A helical surface that mixes greasy side chains with charged ones poses a double problem: a binder has to cover the hydrocarbon without stranding the polar groups beside it. Here that surface belonged to a recombinase family protein from Eubacteriales, and the binder was a 63-residue miniprotein. Every structure and outcome below came from computational prediction, and none was measured.

Target sequence: MEQRRGAWIYCAIDAPDDTHDTLKEQFKQLIDYADQMELEVVGSSSDVGAKPLWERNGFRQFVNQVQKGSVKVLLIMNRNCLSRSSMQLARVQILQESHGVRVYSPMEGEIGFSH

Starting binder: MTRKERLYEALKRQTEREAKAYLKRVRAGDTSEDNKARYERLQRMYDVLERPTEESLEEMLAQ

This is the structural model for those sequences.
Amino acid sequence: MEQRRGAWIYCAIDAPDDTHDTLKEQFKQLIDYADQMELEVVGSSSDVGAKPLWERNGFRQFVNQVQKGSVKVLLIMNRNCLSRSSMQLARVQILQESHGVRVYSPMEGEIGFSH
Amino acid sequence: MTRKERLYEALKRQTEREAKAYLKRVRAGDTSEDNKARYERLQRMYDVLERPTEESLEEMLAQ
Repeated sequence: MEQRRGAWIYCAIDAPDDTHDTLKEQFKQLIDYADQMELEVVGSSSDVGAKPLWERNGFRQFVNQVQKGSVKVLLIMNRNCLSRSSMQLARVQILQESHGVRVYSPMEGEIGFSH
Repeated sequence: MTRKERLYEALKRQTEREAKAYLKRVRAGDTSEDNKARYERLQRMYDVLERPTEESLEEMLAQ
């Protein structure tokens, strides 16, 4: 049994590209946050643009690791890194509750999904 | 509303109902194969809603 929960770092911006290193800055903050929470970072991914979550290559990498059982924590900068769509957030809730995944943000603390 | 839009809204409502029922079972500790099958069905329903075609919407609703 591992002493640290496995965490995935997910960086995202709504802009169509990242010419200003915003994703790099998110990653720097999230890796520090994971250390503060004593989490084992299993991996990371990133996306640009406002596609539905399951169409995002970086988000699907996270989903794949959750389904394999290697990830129990998702780290994001804030709720907007995911989606403002209630349907997409409901799908996240399904994933979260089905696999015991918890979501944290250094700006918001633990993020919950109602529905 | 177009036929595609009507089918989309119908599947969306059904998906919402089934998702709520599924989560209630999860919270009650249901780890049965029946509930795992509900999870897999929900994943298919969401996949259709994210890339809807009239054919895929009809097919999913018929299941």

The binder presented two helices. From the first, Tyr22 and Leu23 lay against the target's Ile94, and Arg27 formed a salt bridge with its Glu97. From the second, Tyr39 covered the target's Ile94, Ser98 and His99, Tyr46 and Leu49 met its Met87, and Gln43, Asp47 and Glu50 gathered around its Arg91. Each mutant was built on the best design so far, the incumbent, and compared with it.

The first substitution was Leu42→Asn, at a second-helix position that only grazed the target's Ile94. Computed binding went down, and the mutant was set aside. It could not be placed on the target with confidence. Leucine may have supported the binder's own hydrophobic packing, a job poorly suited to a polar amide.

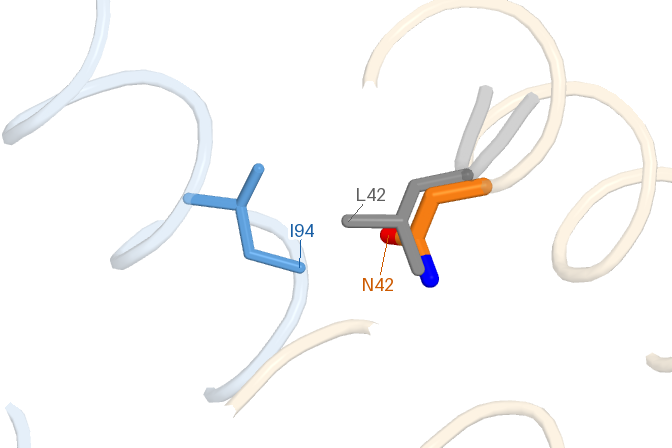
Leu42→Asn is shown near Ile94, with the old side chain gray, the new one orange and the target's residues blue. Each close-up shows one of several predicted models, with close polar atoms joined by dashes; the text follows the consensus of the predictions, so the two can differ.

Tyr22→Phe removed the hydroxyl from a ring that rested on the target's Ile94 and hydrogen-bonded to its Ser98. Computed binding went up, making this mutant the incumbent. Phe22 lay against both residues, and the binder's Leu42 settled more firmly onto Ile94. A hydroxyl must give up water to enter an interface, and this one's hydrogen bond may not have repaid that cost.

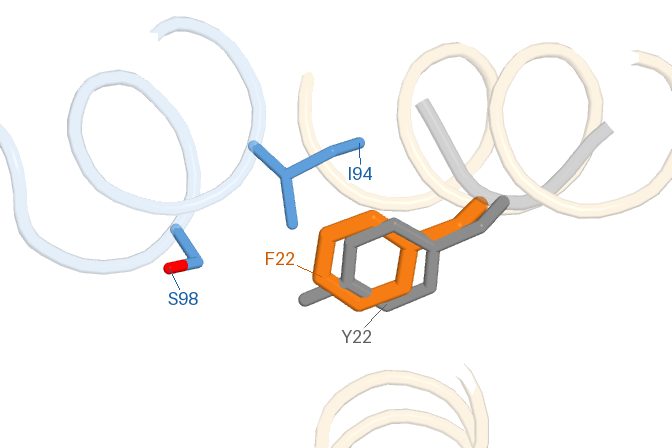
Tyr22→Phe is shown with the target's Ile94 and Ser98.

Tyr46→Phe made the same chemical change on the second helix, where the tyrosine contacted the target's Met87 and Arg91. This time computed binding went down, so Tyr46 stayed. The new ring kept both partners and reached Ile94, but Phe22 lost the target's Ser98 and Leu42 lost its Ile94. A local gain may have come at the expense of the fit elsewhere.

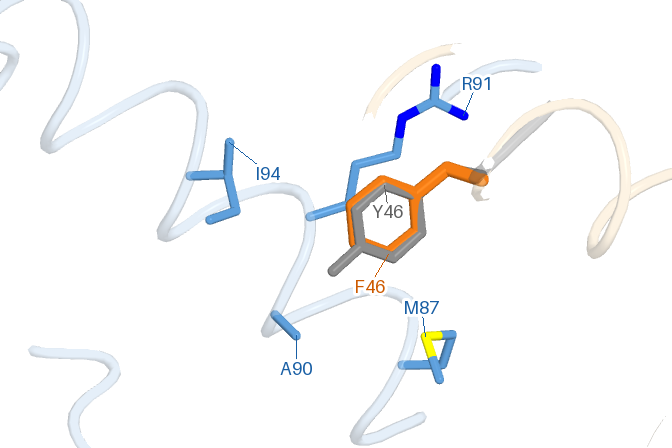
Tyr46→Phe is shown among the target's Met87, Ala90, Arg91 and Ile94.

Arg27→Thr + Leu42→Ile replaced the salt-bridge partner of the target's Glu97 and a leucine touching its Ile94. Computed binding went down sharply, and no reliable pose emerged. Threonine cannot supply arginine's reach or charge, and both new residues are β-branched, which helices tend to disfavor. Either substitution could have been responsible.

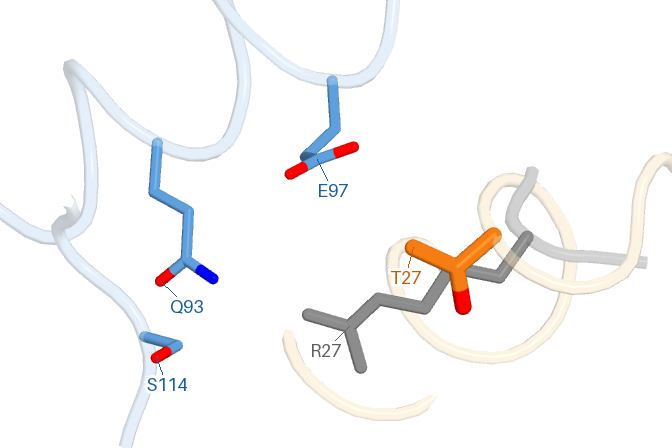
Arg27→Thr is shown near the target's Gln93, Glu97 and Ser114.

Ala19→Glu put an acid on the first helix, where a methyl group had touched the target's Ile94. Computed binding went a long way down. Glu19 still touched Ile94 and the binder's Tyr46 now did too, but Tyr39 lost a hydrogen bond it made to the target's Gln67 in the incumbent. The longer side chain probably crowded the site while bringing a charge against hydrocarbon.

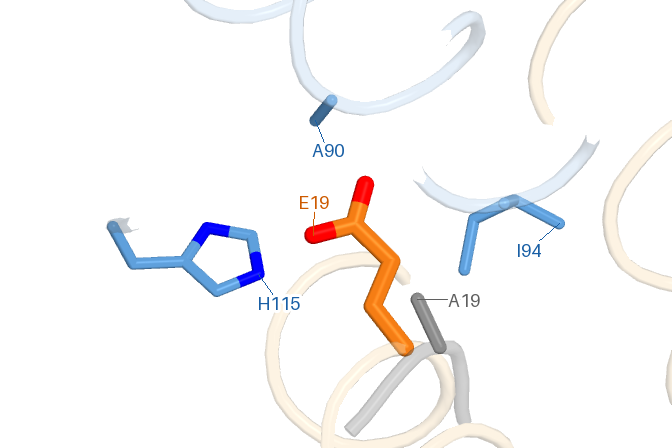
Ala19→Glu is shown with the target's Ala90, Ile94 and His115.

Ala19→Tyr exchanged that same methyl beside the target's Ile94 for an aromatic ring. Down went computed binding, though less steeply than with glutamate. Tyr19 touched the target's Ala90, Gln93, Ile94 and His115 and hydrogen-bonded to Gln93. Again Tyr46 gained Ile94 while Tyr39 lost its bond to Gln67, suggesting that bulk here shifted how the whole binder sat.

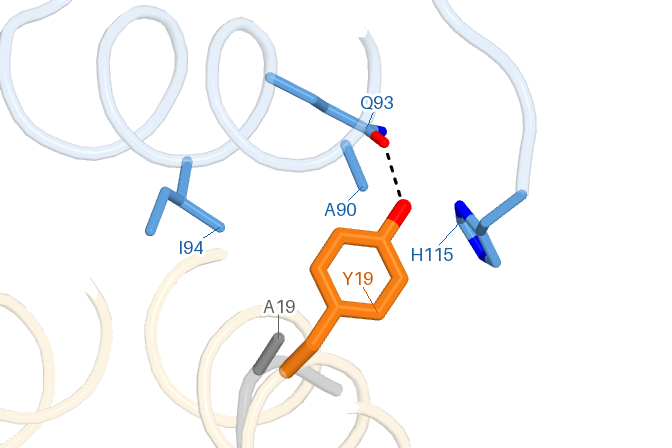
Ala19→Tyr is shown among the target's Ala90, Gln93, Ile94 and His115.

Leu23→Pro altered a first-helix residue that spanned the target's Gln93, Ile94 and Glu97. Computed binding went down by a wide margin. Proline retained only Glu97, which Phe22 now also touched, and the binder's distant Arg51 lost a salt bridge to the target's Glu55. Lacking a backbone amide hydrogen, proline probably distorted the helix besides uncovering part of Ile94.

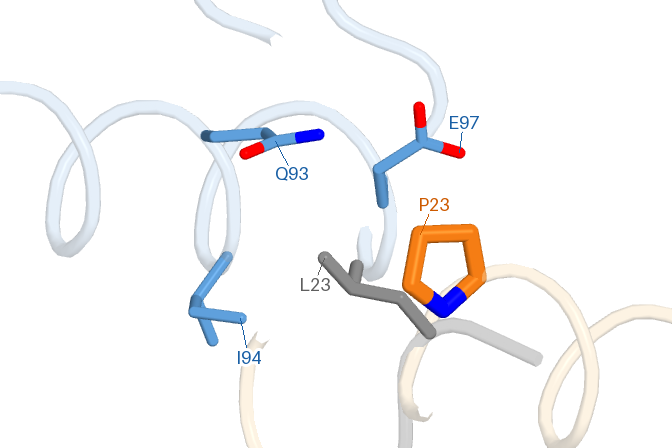
Leu23→Pro is shown with the target's Gln93, Ile94 and Glu97.

Val26→His + Leu42→Phe enlarged a valine that brushed the target's Glu97 and the leucine against its Ile94. Computed binding went far down, and the position of the binder became uncertain. Two rings may have been too much for the space available, but their separate effects could not be told apart.

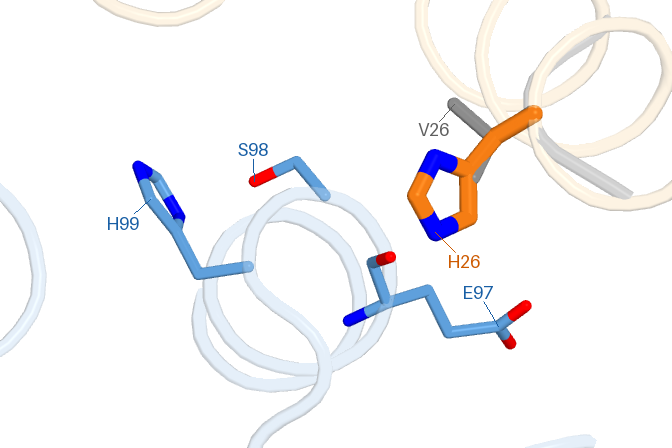
Val26→His, laid onto the incumbent's pose, is shown near the target's Glu97, Ser98 and His99.

Asp47→Gln neutralized a second-helix residue that formed a salt bridge with the target's Arg91. Computed binding went down. Gln47 hardly reached the arginine, and although Tyr46 picked up the target's Ala90, Tyr39 lost its hydrogen bond to Gln67. A neutral amide was presumably a poor replacement for a carboxylate facing a positive charge.

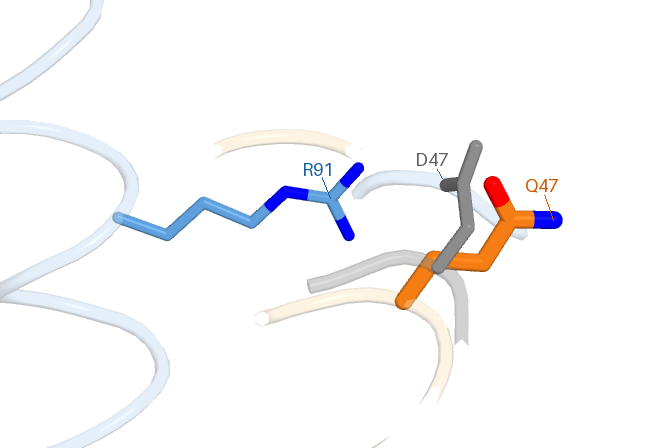
Asp47→Gln is shown beside the target's Arg91.

In Arg27→Ile + Asp47→Ala, nonpolar side chains replaced the charged partners of the target's Glu97 and Arg91. Computed binding went down heavily, with no dependable pose, and the Phe22 design remained the incumbent. Losing a salt bridge from each helix plausibly removed features that oriented the binder, though the share of each was unknown.

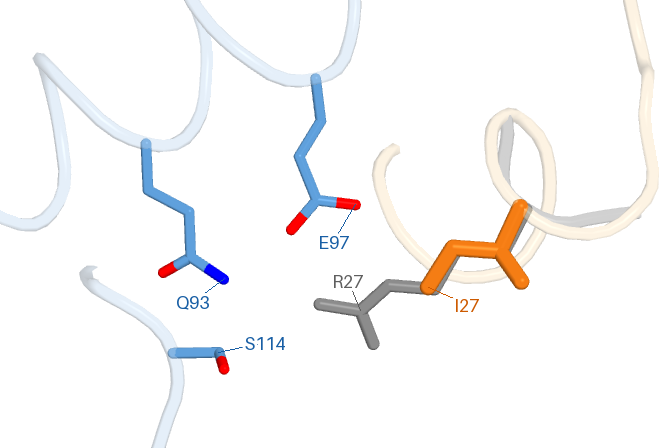
Arg27→Ile, laid onto the incumbent's pose, is shown near the target's Gln93, Glu97 and Ser114.

Gln43→Met changed a second-helix residue that hydrogen-bonded to the target's Arg91. Computed binding went up, and Met43 joined Phe22 in the incumbent. The methionine nestled against Arg91 and Ile94, with a hydrogen bond to Arg91 made through the backbone. Arginine has a hydrocarbon stem beneath its charged tip, and a flexible nonpolar side chain was probably well suited to covering that stem together with the isoleucine.

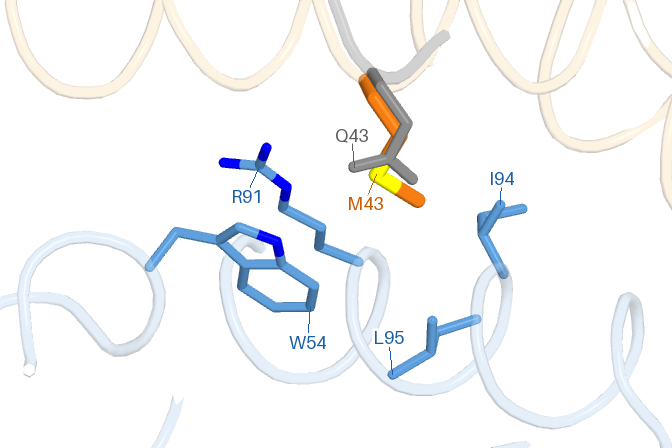
Gln43→Met is shown among the target's Trp54, Arg91, Ile94 and Leu95.

Tyr46→Phe was then tried alongside Met43, with the tyrosine still lying on the target's Met87 and Arg91. Computed binding went down steeply, and the substitution was dropped. Phe46 added the target's Ala90 and Ile94 to its partners, and the binder's Lys12 reached Met87. These extra contacts did not explain the decline.

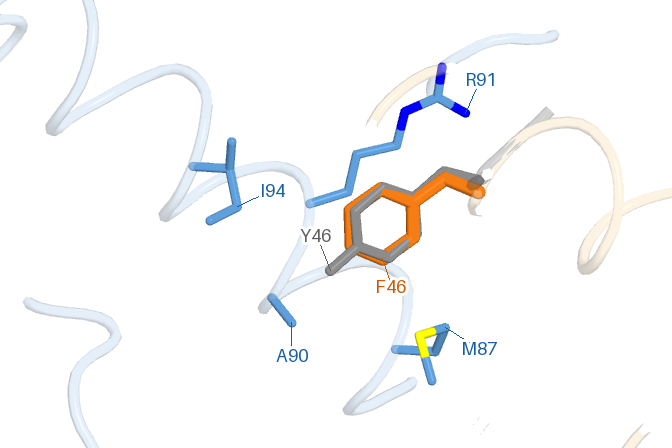
Tyr46→Phe is shown in the Met43 design, with the target's Met87, Ala90, Arg91 and Ile94.

Phe22→Tyr + Arg51→Ala restored the hydroxyl to the ring on the target's Ile94 and Ser98, and shortened the loop residue paired with its Glu55. Computed binding went down markedly. Tyr22 regained its hydrogen bond to Ser98, Ala51 made no lasting contact, and Ile94 gained the binder's Tyr46 but lost Leu42. The earlier comparison at position 22 suggested that the tyrosine bore some of the cost, and the missing salt bridge may have added to it.

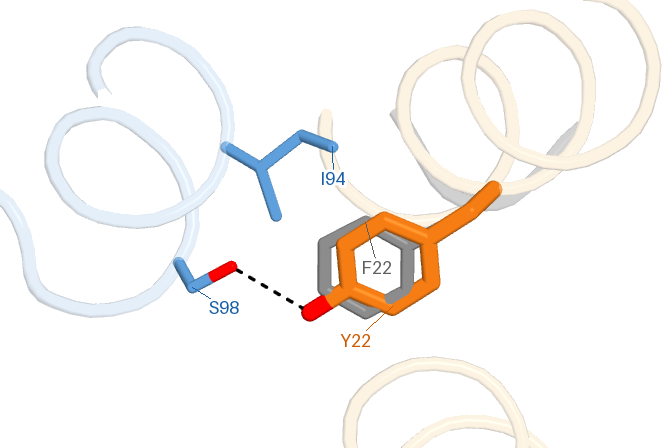
Phe22→Tyr is shown with the target's Ile94 and Ser98.

Tyr46→Trp placed a larger ring system where tyrosine met the target's Met87 and Arg91. Computed binding went a long way down. Trp46 touched the target's Met87, Ala90, Arg91 and Ile94, just as phenylalanine had. The indole may have fitted awkwardly, but the contacts alone offered no explanation.

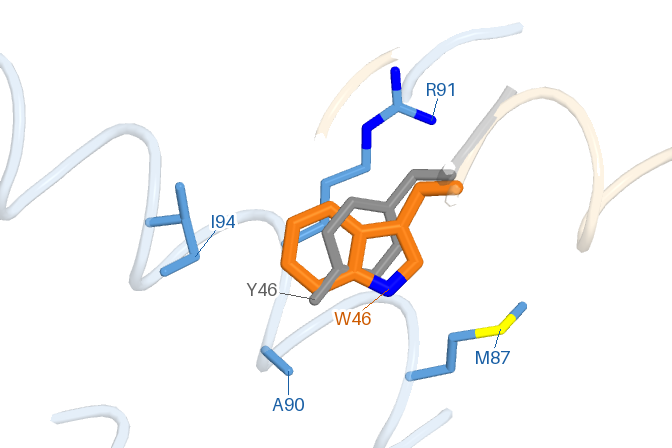
Tyr46→Trp is shown among the target's Met87, Ala90, Arg91 and Ile94.

Ala19→Phe + Phe22→Gln changed an alanine lightly touching the target's Ile94 and the ring covering its Ile94 and Ser98. Computed binding went down severely. Phe19 reached the target's Ala90, Ile94 and His115, while Gln22 kept only Ile94. The binder's Glu50 lost its salt bridge to Arg91, although it also escaped the like charge of the target's Glu55. Crowding at 19 and poorer cover at 22 were both plausible causes.

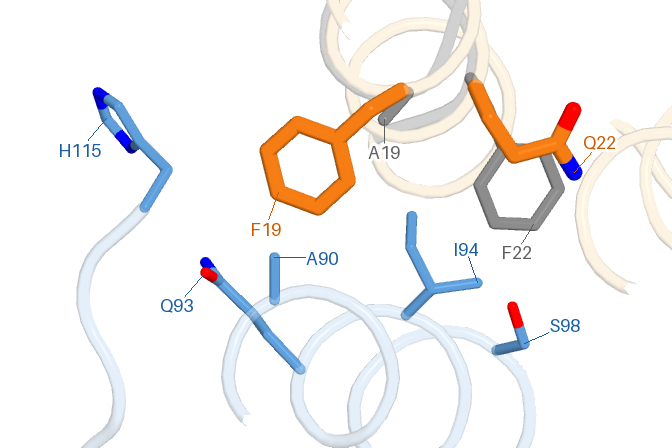
Ala19→Phe + Phe22→Gln is shown with the target's Ala90, Gln93, Ile94, Ser98 and His115.

Asn35→Lys changed a second-helix residue that had no consistent contact with the target. Computed binding went up, and Lys35 was carried forward with Phe22 and Met43. The lysine only skimmed the target's Ser98, too little to account for the gain. Lysine favors helices more than asparagine does, so the benefit may have arisen within the binder.

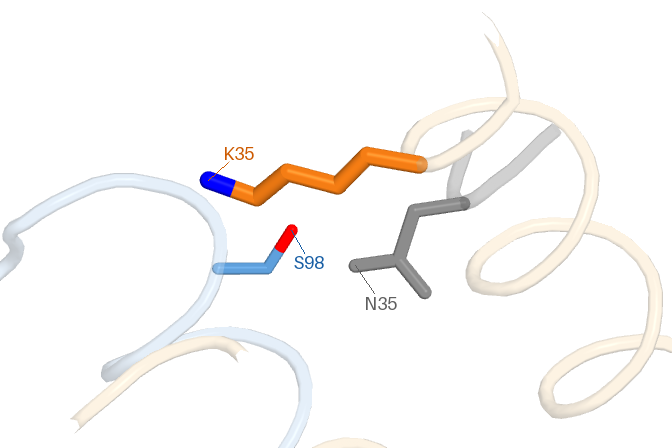
Asn35→Lys is shown near the target's Ser98.

Ala19→Ser added a hydroxyl to the methyl against the target's Ile94. Computed binding held about level, and the incumbent kept its alanine. Ser19 preserved the contact, Lys35 leaned more firmly on the target's Ser98, and Glu50 moved away from its Glu55. Set beside glutamate and tyrosine, serine suggested that small size mattered more here than a strictly nonpolar surface.

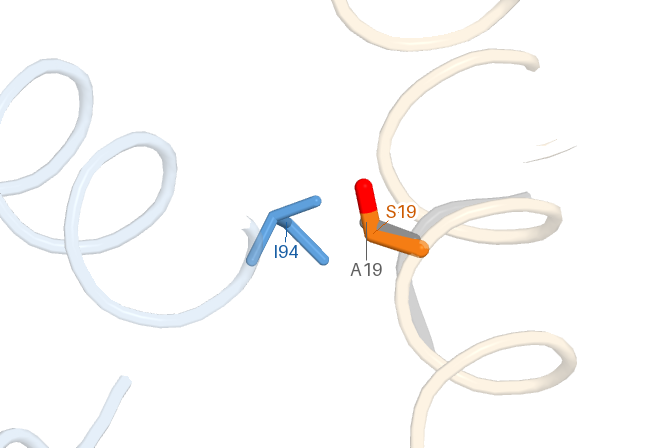
Ala19→Ser is shown beside the target's Ile94.

Thr15→Leu + Tyr46→Phe combined a first-helix position that made no steady target contact with the ring on the target's Met87 and Arg91. Computed binding went up, and this mutant became the incumbent. Leu15 also stayed clear of the target, while Phe46 touched Met87, Ala90, Arg91 and Ile94, and Lys12 reached Met87. The same gains had accompanied a decline when Phe46 was tried alone in the Met43 design, so they did not explain the reversal. Leu15 may have steadied the helix or supported the ring, but Lys35 had also arrived in the meantime, and no substitution could take sole credit.

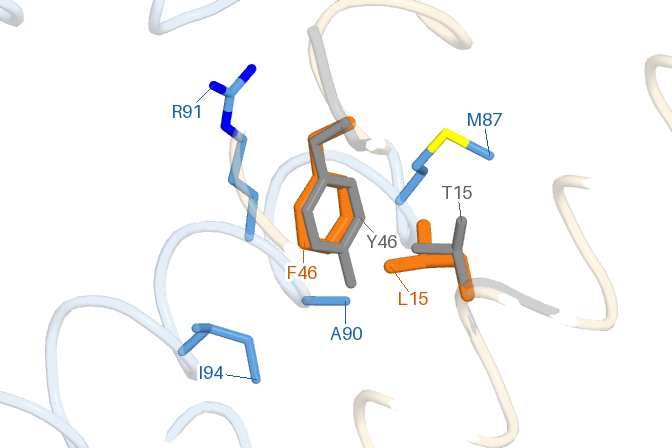
Thr15→Leu + Tyr46→Phe is shown with the target's Met87, Ala90, Arg91 and Ile94.

That mutant was the best overall, carrying Thr15→Leu + Tyr22→Phe + Asn35→Lys + Gln43→Met + Tyr46→Phe. Its computed binding stood far above that of the starting design, and its interface was predicted with confidence.

Final binder: MTRKERLYEALKRQLEREAKAFLKRVRAGDTSEDKKARYERLMRMFDVLERPTEESLEEMLAQ

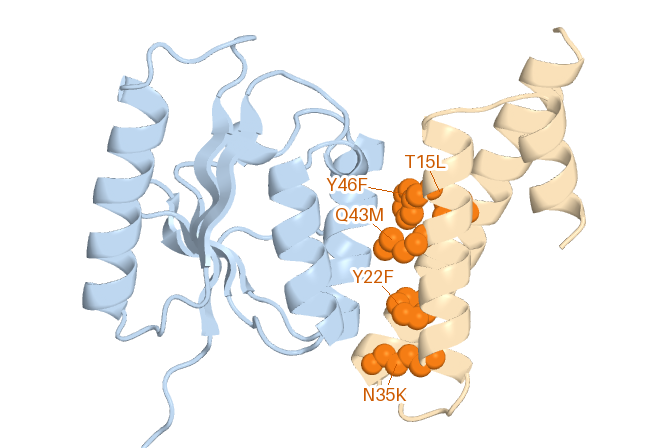
The whole final complex is shown with the target pale blue, the binder pale orange and the side chains that differ from the start as orange spheres.

For this target, the predictions favored close hydrophobic cover of its Ile94, supplied by the binder's Phe22, Leu23, Tyr39, Leu42, Met43 and Phe46. Phenylalanine was preferred to tyrosine at 22, and methionine to glutamine at 43, where it finally reached the target's Trp54 as well. Position 46 held an aromatic ring over the target's Met87 and Arg91, with phenylalanine favored only in the design containing Leu15 and Lys35. Around this core, the preferred designs kept Tyr39 hydrogen-bonded to the target's Gln67 and retained complementary charges: Arg27 for its Glu97, Asp47 and Glu50 for its Arg91, and Arg51 for its Glu55. Of these charges, only Asp47 was tested alone.

The predictions also favored keeping position 19 small and leucine at 42. They argued against proline at 23, tryptophan at 46, removing the salt bridges, and adding bulk merely because it touched more of the target.